# Mutating an antibody Fv against a Spirochaetota NTPase

The starting design was an antibody Fv, modelled against the C-terminal region of an NTPase from Spirochaetota. The target sequence may represent just one domain of that protein.

Target: MFNKLTLIVSPIGGGKTRYLSNLNLPSPHCGVVTSSNIEKTIYHIKDLAGGEERLLLSEAYLPNARRFGRFFVLEETFDWANERIISNLEASKAVVFDEIGRIEIEGWGLKSSFLKALRTPAIEIYAAVRDTLLDQVLKTFDLEERIARIMHL

Starting design: VH: EVQLVESGAEVKKPGSSVKVSCKASGDTSRNKVFSWVRQAPGQGLEWMGGIYPIFGRANYAQKFQGRVTITADESTSTAYMELSSLRSEDTAVYYCARELIKQQGNFIEPIAMGVWGQGTTVTVSS VL: QSALTQPASVSGSLGQSVTISCTGSSSINIGSNYVSWYQQHPGKAPNLMIYDDKRASGVSNRFSGSKSGNTASLTISGLQAEDEADYYCSSKQGLTTSVFGGGTKLTVL

In silico complex, binder last:
């Protein structure tokens, strides 16, 4: 059975996290959302199913982090987030990825849980994508035939 | 009310190409997904492809992959279909259609081919 | 050949009802996808009659659509001479992608 994919397309600062937090999602749902400080120099990621929040990336040096652009990224935080999402997919009616972006295009980040979600029967998938990365995300994950509906912010 | 106006009939030689236009008029602000459907004489409707112009890319039925190009111009609300390497079996009426969008907030959710052009007859003969 | 299976023809007498079926396949699921029905008279463009079990604007309440499992049905009650036409089902398979049935010729006796 084809999964229902709802795609949210947003420019930088377009409010995609606020938009996602106001959706009336099917319950129960899992997934993650990210948050940052005002300067956008530190980001945290929150597990929606369990409520735990962890440091994800920072412009300041982090030990044992992978450099990605101007950020130091904690790969083990992504590993934790992927494990949290995957472990909850079968119990959930919906899953939220508040960004599928450049990290996932390059083959890491939330890629493994996103691919697992695409293969999970009957789950509704909500994914936010930056407008400038839309074409690359669609091609990388072969999503064009899966989109049931789309929102442009 | 939305109307679709297609370009005029064409007579083409085998091996050539044809490009059909489809201009939407009226209130068009939210109905931008276009589909192309053909019908050979005495035969059924055959979906060729469709386009969501914001993506700038079209999807095609496998039968036409490699010979058909569908494009759109958002500024003029016009879609185009070009079929290359024409053969006699490409003789058909070519319809454009615009998708009806299910109204659910600001989501774009195509549901059916709500408005149809009158069709463009393309005849391929030597 | 056609992605969706329809009977080649159906017939009914004036005033009676007919039902036209439209069935997906193992590779074409219409149960969780939108289905629509189109009427086409000879020499004319198709017209949308039914979408997602709703009637298009101006369509008589004699036309109704339903869906169960991987089969959709168009029912026409109170048959009239002008109902004699070809009828096509279609299903949305993605944002832009659609498939059609082979069509059904309705003859009114």
């Amino acid at each position: 059975m084809f999964n229902k994919l709802t795609l949210i397309v947003s420019p930088i600062g377009g409010g995609k996290t606020r938009y996602l937090s106001n959706l009336n999602l099917p319950s129960p749902h899992c997934g993650v959302v990210t948050s940052s400080n005002i300067e956008k120099t530190i980001y945290h990621i929150k597990d929606l199913a369990g409520g735990e929040e962890r440091l994800l990336l920072s412009e300041a040096y982090l030990p044992n982090a992978r450099r990605f652009g101007r950020f130091f990224v904690l790969e083990e935080t992504f590993d934790w987030a992927n494990e949290r999402i995957i472990s909850n997919l079968e119990a959930s009616k919906a899953v939220v990825f508040d960004e599928i972006g450049r990290i996932e295009i390059e083959g890491w980040g939330l890629k493994s849980s996103f691919l697992k979600a695409l293969r999970t029967p009957a789950i509704e998938i909500y994914a936010a994508v930056r407008d400038t990365l839309l074409d690359q995300v669609l091609k990388t994950f072969d999503l064009e035939e899966r989109i049931a509906r789309i929102m442009h912010l | 009310e939305v109307q679709l106006v297609e370009s005029g009939a064409e007579v083409k030689k085998p091996g050539s190409s044809v490009k059909v236009s489809c201009k939407a008029s009226g209130d068009t602000s939210r109905n931008k997904v276009f589909s192309w459907v053909r019908q050979a004489p005495g035969q059924g409707l055959e979906w060729m492809g469709g386009i969501y112009p914001i993506f700038g890319r079209a999807n095609y039925a496998q039968k036409f992959q490699g010979r058909v190009t569908i494009t759109a111009d958002e500024s003029t609300s016009t879609a185009y279909m070009e079929l290359s390497s024409l053969r006699s079996e490409d003789t058909a009426v070519y319809y454009c259609a615009r998708e009806l969008i299910k109204q659910q907030g600001n989501f774009i959710e195509p549901i059916a081919m709500g408005v149809w052009g009158q069709g463009t007859t393309v005849t391929v003969s030597s | 050949q056609s992605a969706l299976t329809q009977p080649a023809s159906v017939s009914g007498s004036l005033g009676q009802s007919v039902t036209i079926s439209c069935t997906g396949s193992s590779s074409i699921n219409i149960g969780s996808n939108y289905v629509s029905w189109y009427q086409q008279h000879p020499g004319k463009a198709p017209n949308l009659m039914i979408y997602d079990d709703k009637r298009a604007s101006g369509v008589s309440n004699r036309f109704s659509g339903s869906k169960s499992g991987n089969t959709a049905s168009l029912t026409i009650s109170g048959l009239q001479a002008e109902d004699e036409a070809d009828y096509y089902c279609s299903s949305k398979q993605g944002l832009t992608t659609s498939v059609f049935g082979g069509g059904t010729k309705l003859t009114v006796l």

Antibody residues are labelled HC (heavy chain) or LC (light chain) and numbered sequentially along each chain; residues without a label belong to the target. All structures and effects described here were computed, and none was checked by experiment.

In CDR-H3, HC I108 formed a backbone hydrogen bond with I150, on the target's last strand. HC F107 lay against T6, Y19, R149 and M151, while HC Q104 and HC E109 also met R149. From CDR-H2, HC Y52 covered I150 and H152, HC F55 reached a hydrophobic patch around L134, and HC R57 made salt bridges with D135 and E144. CDR-L3 added hydrogen bonds from LC L95 to I147 and from LC T97 to E145.

Each step mutated the working design, meaning the best one so far, and was judged against it.

## Step 1: HC F55K and HC F107I

With HC F55K and HC F107I, the Fv was predicted to bind far more weakly. HC F55 had rested among L134, L138, I147 and I150, and HC F107 had spanned T6, Y19, R149 and M151. The variant could not be placed reliably. A charged lysine probably suited the hydrophobic patch poorly, though either mutation could have been responsible. Neither was kept.

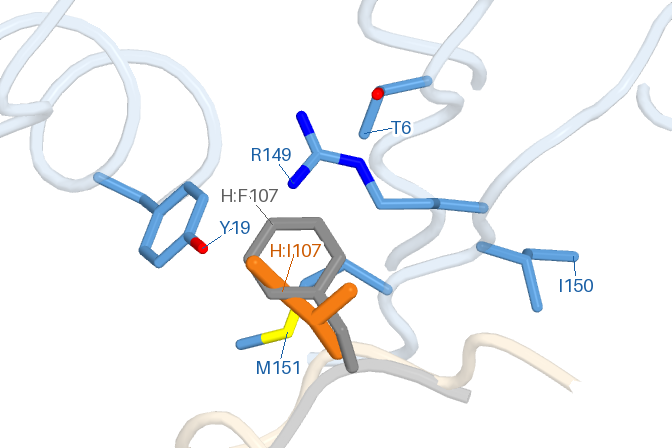
HC F107I, with the old side chain in gray, the new one in orange, and target residues T6, Y19, R149, I150 and M151 in blue. In every panel, a dashed line is a polar contact in that particular model; the text counts only contacts that most of the models share.

## Step 2: HC Y52G and HC F107Y

Predicted affinity fell sharply when HC Y52G was paired with HC F107Y. Glycine removed the side chain that had covered I150 and hydrogen-bonded to H152, while tyrosine added a hydroxyl to the ring beside Y19 and M151. With no dependable binding mode to inspect, the lost tyrosine was only a plausible cause. The pair was discarded.

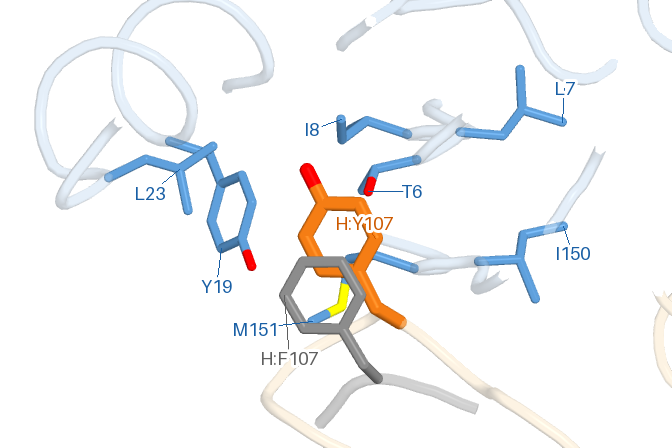
HC F107Y, laid onto the earlier design's pose near T6, Y19, L23 and M151.

## Step 3: HC F107L

On its own, HC F107L had a negative predicted effect. Leucine is hydrophobic but smaller than phenylalanine, so it may have covered less of the surface between T6, Y19 and M151. Its contacts remained uncertain, and the starting design stayed in place.

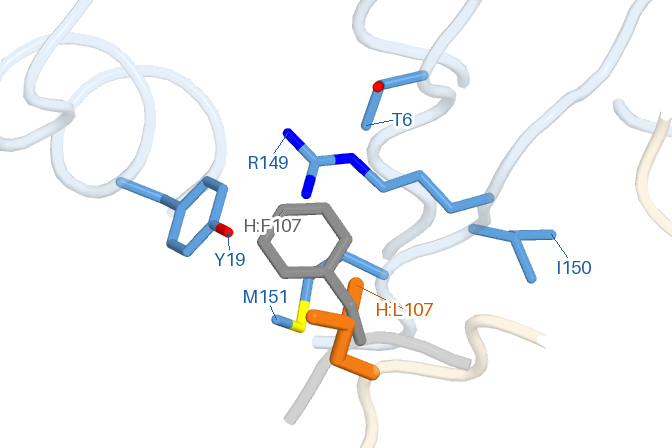
HC F107L beside T6, Y19, R149, I150 and M151.

## Step 4: HC E109Y

The HC E109Y variant was expected to be a much weaker binder and was dropped. The glutamate had lain against R149, putting a negative charge near a positive one. Tyrosine gave up that complementarity and added bulk, either of which might explain why no convincing complex emerged.

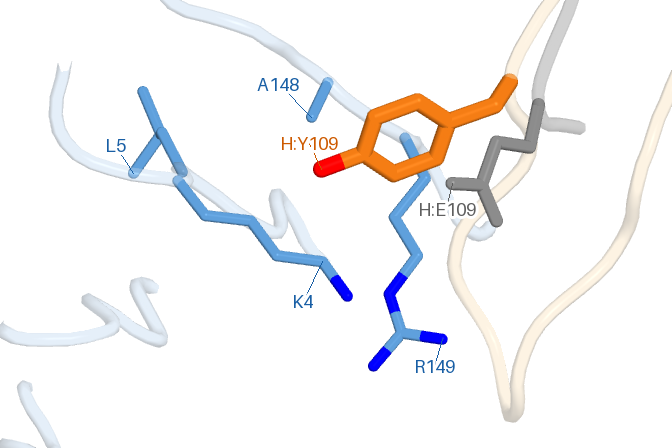
HC E109Y, superimposed on the earlier design's pose with K4, L5, A148 and R149.

## Step 5: HC Y52S

After HC Y52S, the modelled interface deteriorated severely. Serine retains a hydroxyl, but was probably too short to reproduce tyrosine's hydrogen bond to H152 or its contact with I150. Although the new geometry was unresolved, this single mutation suggested that the ring and its reach mattered. HC Y52 stayed.

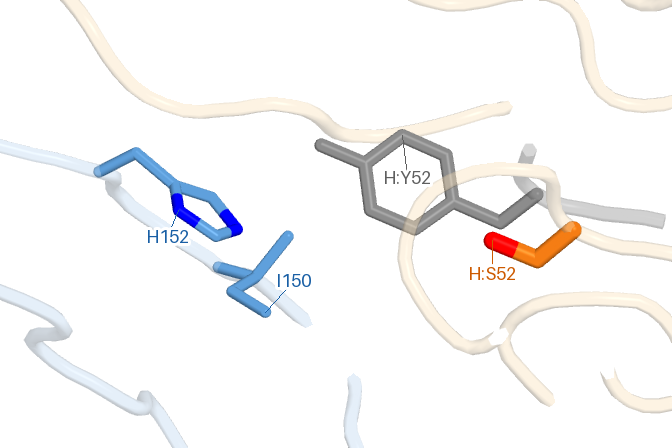
HC Y52S next to I150 and H152.

## Step 6: HC Y52R and HC F107V

Combining HC Y52R with HC F107V made predicted affinity fall steeply. Arginine put a flexible, charged chain where a flat ring had met I150 and H152, and valine shortened the side chain facing Y19 and M151. The variant had no trustworthy orientation on the target, and the two effects could not be separated. Both mutations were set aside.

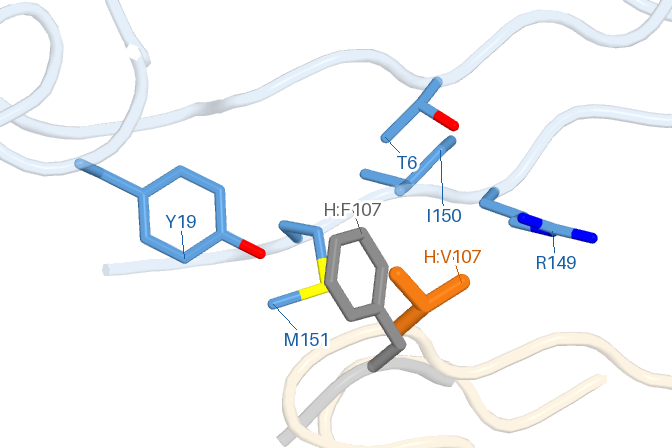
HC F107V with T6, Y19, R149, I150 and M151.

## Step 7: HC I54N and HC F107V

The predicted effect of HC I54N together with HC F107V was strongly negative. HC I54 had leaned on H152, and asparagine made that position polar just as valine reduced the hydrophobic surface of CDR-H3. Poorer packing was a reasonable guess, but the complex was too uncertain to confirm it. The working design did not change.

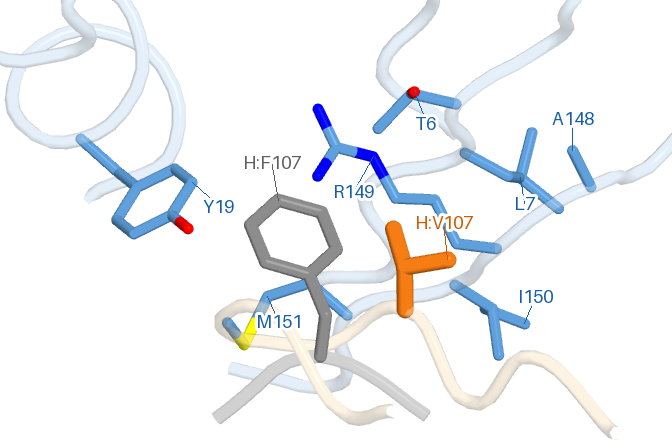
HC F107V, overlaid on the earlier design's pose near T6, Y19, R149 and M151.

## Step 8: LC G94E

An Fv carrying LC G94E was predicted to bind much more weakly and was rejected. The glycine had only grazed E145 and I147. Glutamate may have been repelled by E145 or been too large for the space; no reliable structure was available to distinguish these possibilities.

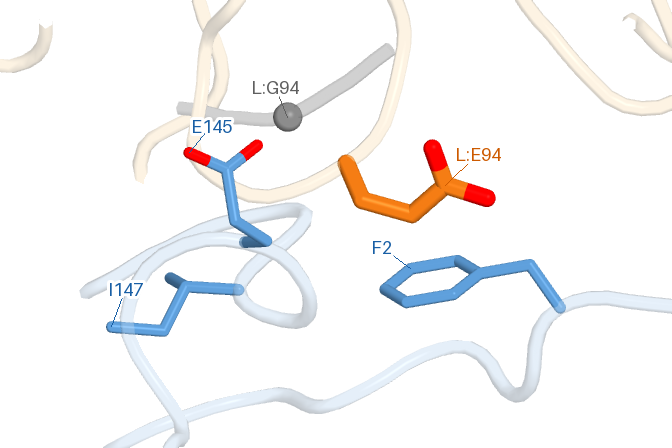
LC G94E, laid onto the earlier design's pose with F2, E145 and I147.

## Step 9: HC F107L and LC T97H

HC F107L plus LC T97H was expected to give a weaker binder. Histidine replaced the threonine that had hydrogen-bonded to E145, and its own contacts could not be established. Since HC F107L alone had produced a similar setback, the result said little about histidine. Neither mutation was carried forward.

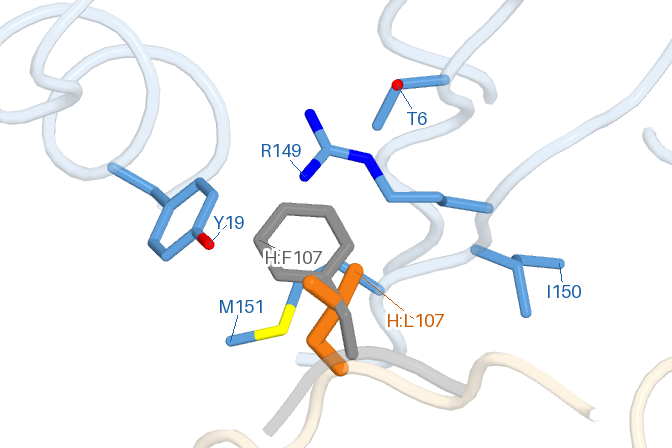
HC F107L among T6, Y19, R149, I150 and M151.

## Step 10: HC I108W

With HC I108W, the modelled interface deteriorated greatly. Isoleucine had engaged I150 through both its backbone and its side chain. Tryptophan can make the same backbone bond, but its bulk may have kept the chains apart. The variant's placement was doubtful, and isoleucine was retained.

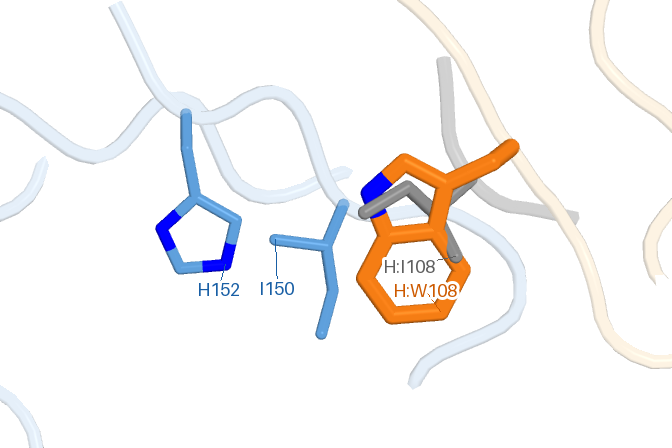
HC I108W beside I150 and H152.

## Step 11: LC G94A

Predicted affinity rose with LC G94A. Where glycine had merely brushed E145 and I147, alanine settled against E145. Given the result with glutamate, the position appeared to accept a small, neutral addition better than a long, acidic one. Alanine may also have made the loop less flexible. LC G94A entered the working design.

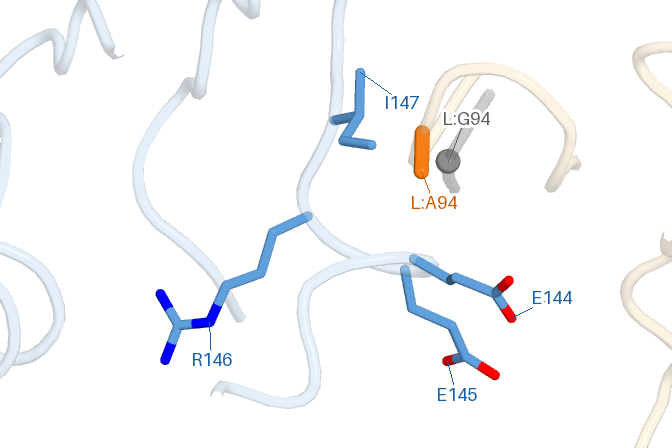
LC G94A with E144, E145, R146 and I147.

## Step 12: HC F107L and LC L95F

When HC F107L and LC L95F were added, the Fv was predicted to bind more tightly. LC F95 preserved the backbone bond to I147 and the contacts with I147 and I150, and also reached R149, whose long side chain can lie against an aromatic ring. HC L107 still met R149 and M151, but gave up T6, Y19 and L23, which phenylalanine had touched in the working design.

Nearby, HC N106 left M151 and gained hydrogen bonding to the backbone of H152. HC F55 lost contact with I147, and HC E109 lost a salt bridge to R149.

The earlier setback with HC F107L pointed toward LC L95F as the helpful partner, but that mutation was never tried alone, and LC A94 was now present too. Both mutations were kept.

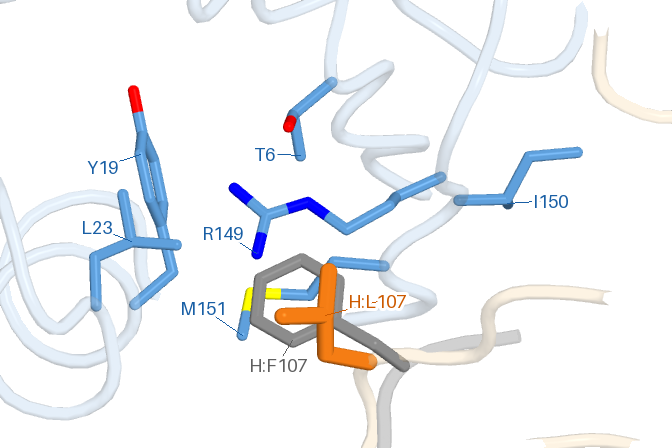
HC F107L near T6, Y19, L23, R149 and M151.

## Step 13: HC F55L

HC F55L had a strongly positive predicted effect and joined the working design. By this stage, the phenylalanine had been touching L7, V9, L134 and I150; leucine instead sat against L134 and H152. Elsewhere, HC N59 came into contact with E144, and HC L107 with L23. Unlike the lysine tried earlier, leucine kept the position hydrophobic, and its smaller size relative to phenylalanine may have let neighbouring residues sit closer.

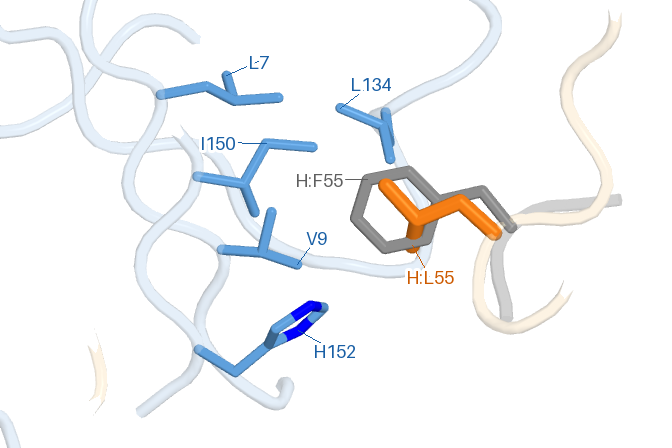
HC F55L with L7, V9, L134, I150 and H152.

## Step 14: HC L107I and LC F95L

HC L107I combined with the reversion LC F95L was expected to yield a far weaker binder. HC I107 kept R149 and M151 but missed L23, while LC L95 kept I147 and I150 but lost R149. The salt bridge from HC R57 to D135 disappeared, as did the backbone pairing of HC N106 with H152.

HC L55 shifted from H152 to I150, HC N106 returned to M151, and HC E109 regained its salt bridge with R149, apparently without making up the difference. Isoleucine's branching near the backbone, the missing aromatic ring, or both may have shifted the fit. Neither mutation was adopted.

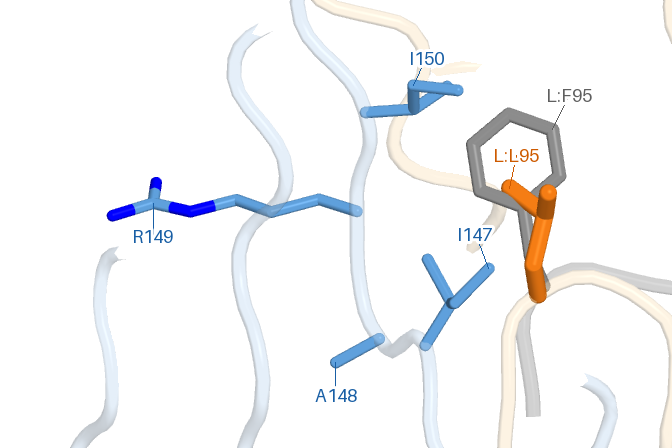
LC F95L beside I147, A148, R149 and I150.

## The final design

The best design came from step 13 and carried HC F55L, HC F107L, LC G94A and LC L95F. Its interface was modelled with confidence, and it was predicted to bind far more tightly than the starting Fv.

Final design: VH: EVQLVESGAEVKKPGSSVKVSCKASGDTSRNKVFSWVRQAPGQGLEWMGGIYPILGRANYAQKFQGRVTITADESTSTAYMELSSLRSEDTAVYYCARELIKQQGNLIEPIAMGVWGQGTTVTVSS VL: QSALTQPASVSGSLGQSVTISCTGSSSINIGSNYVSWYQQHPGKAPNLMIYDDKRASGVSNRFSGSKSGNTASLTISGLQAEDEADYYCSSKQAFTTSVFGGGTKLTVL

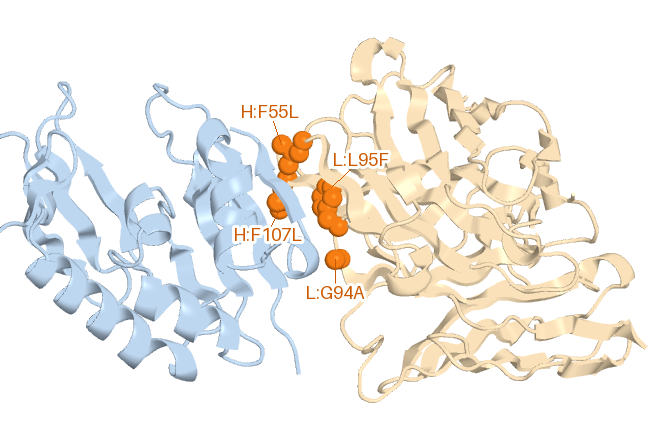
The whole final complex, with the target in pale blue, the Fv in pale orange and the side chains that differ from the start as orange spheres.

## What this target wants from a binder

The predictions favored a binder that followed the target from I147 to H152, with backbone hydrogen bonds from LC F95, HC I108 and HC N106. Beside that stretch, HC R57 supplied a positive charge for D135 and E144, and HC N59 a hydrogen bond to E144.

The preferred side chains were tyrosine at HC 52 for I150 and H152, leucine at HC 55 for L134, and a small, neutral alanine at LC 94 beside E145. Around R149, the models favored glutamate at HC 109, and leucine at HC 107 in combination with phenylalanine at LC 95.

They argued against shrinking HC 52, placing tryptophan at HC 108 or tyrosine at HC 109, and introducing an acid at LC 94. Lysine at HC 55 and β-branched residues at HC 107 also looked unfavorable, though these appeared only in paired mutations. Overall, the predictions favored side chains that fitted together: leucine at HC 107 was a setback alone, yet belonged to the best combination.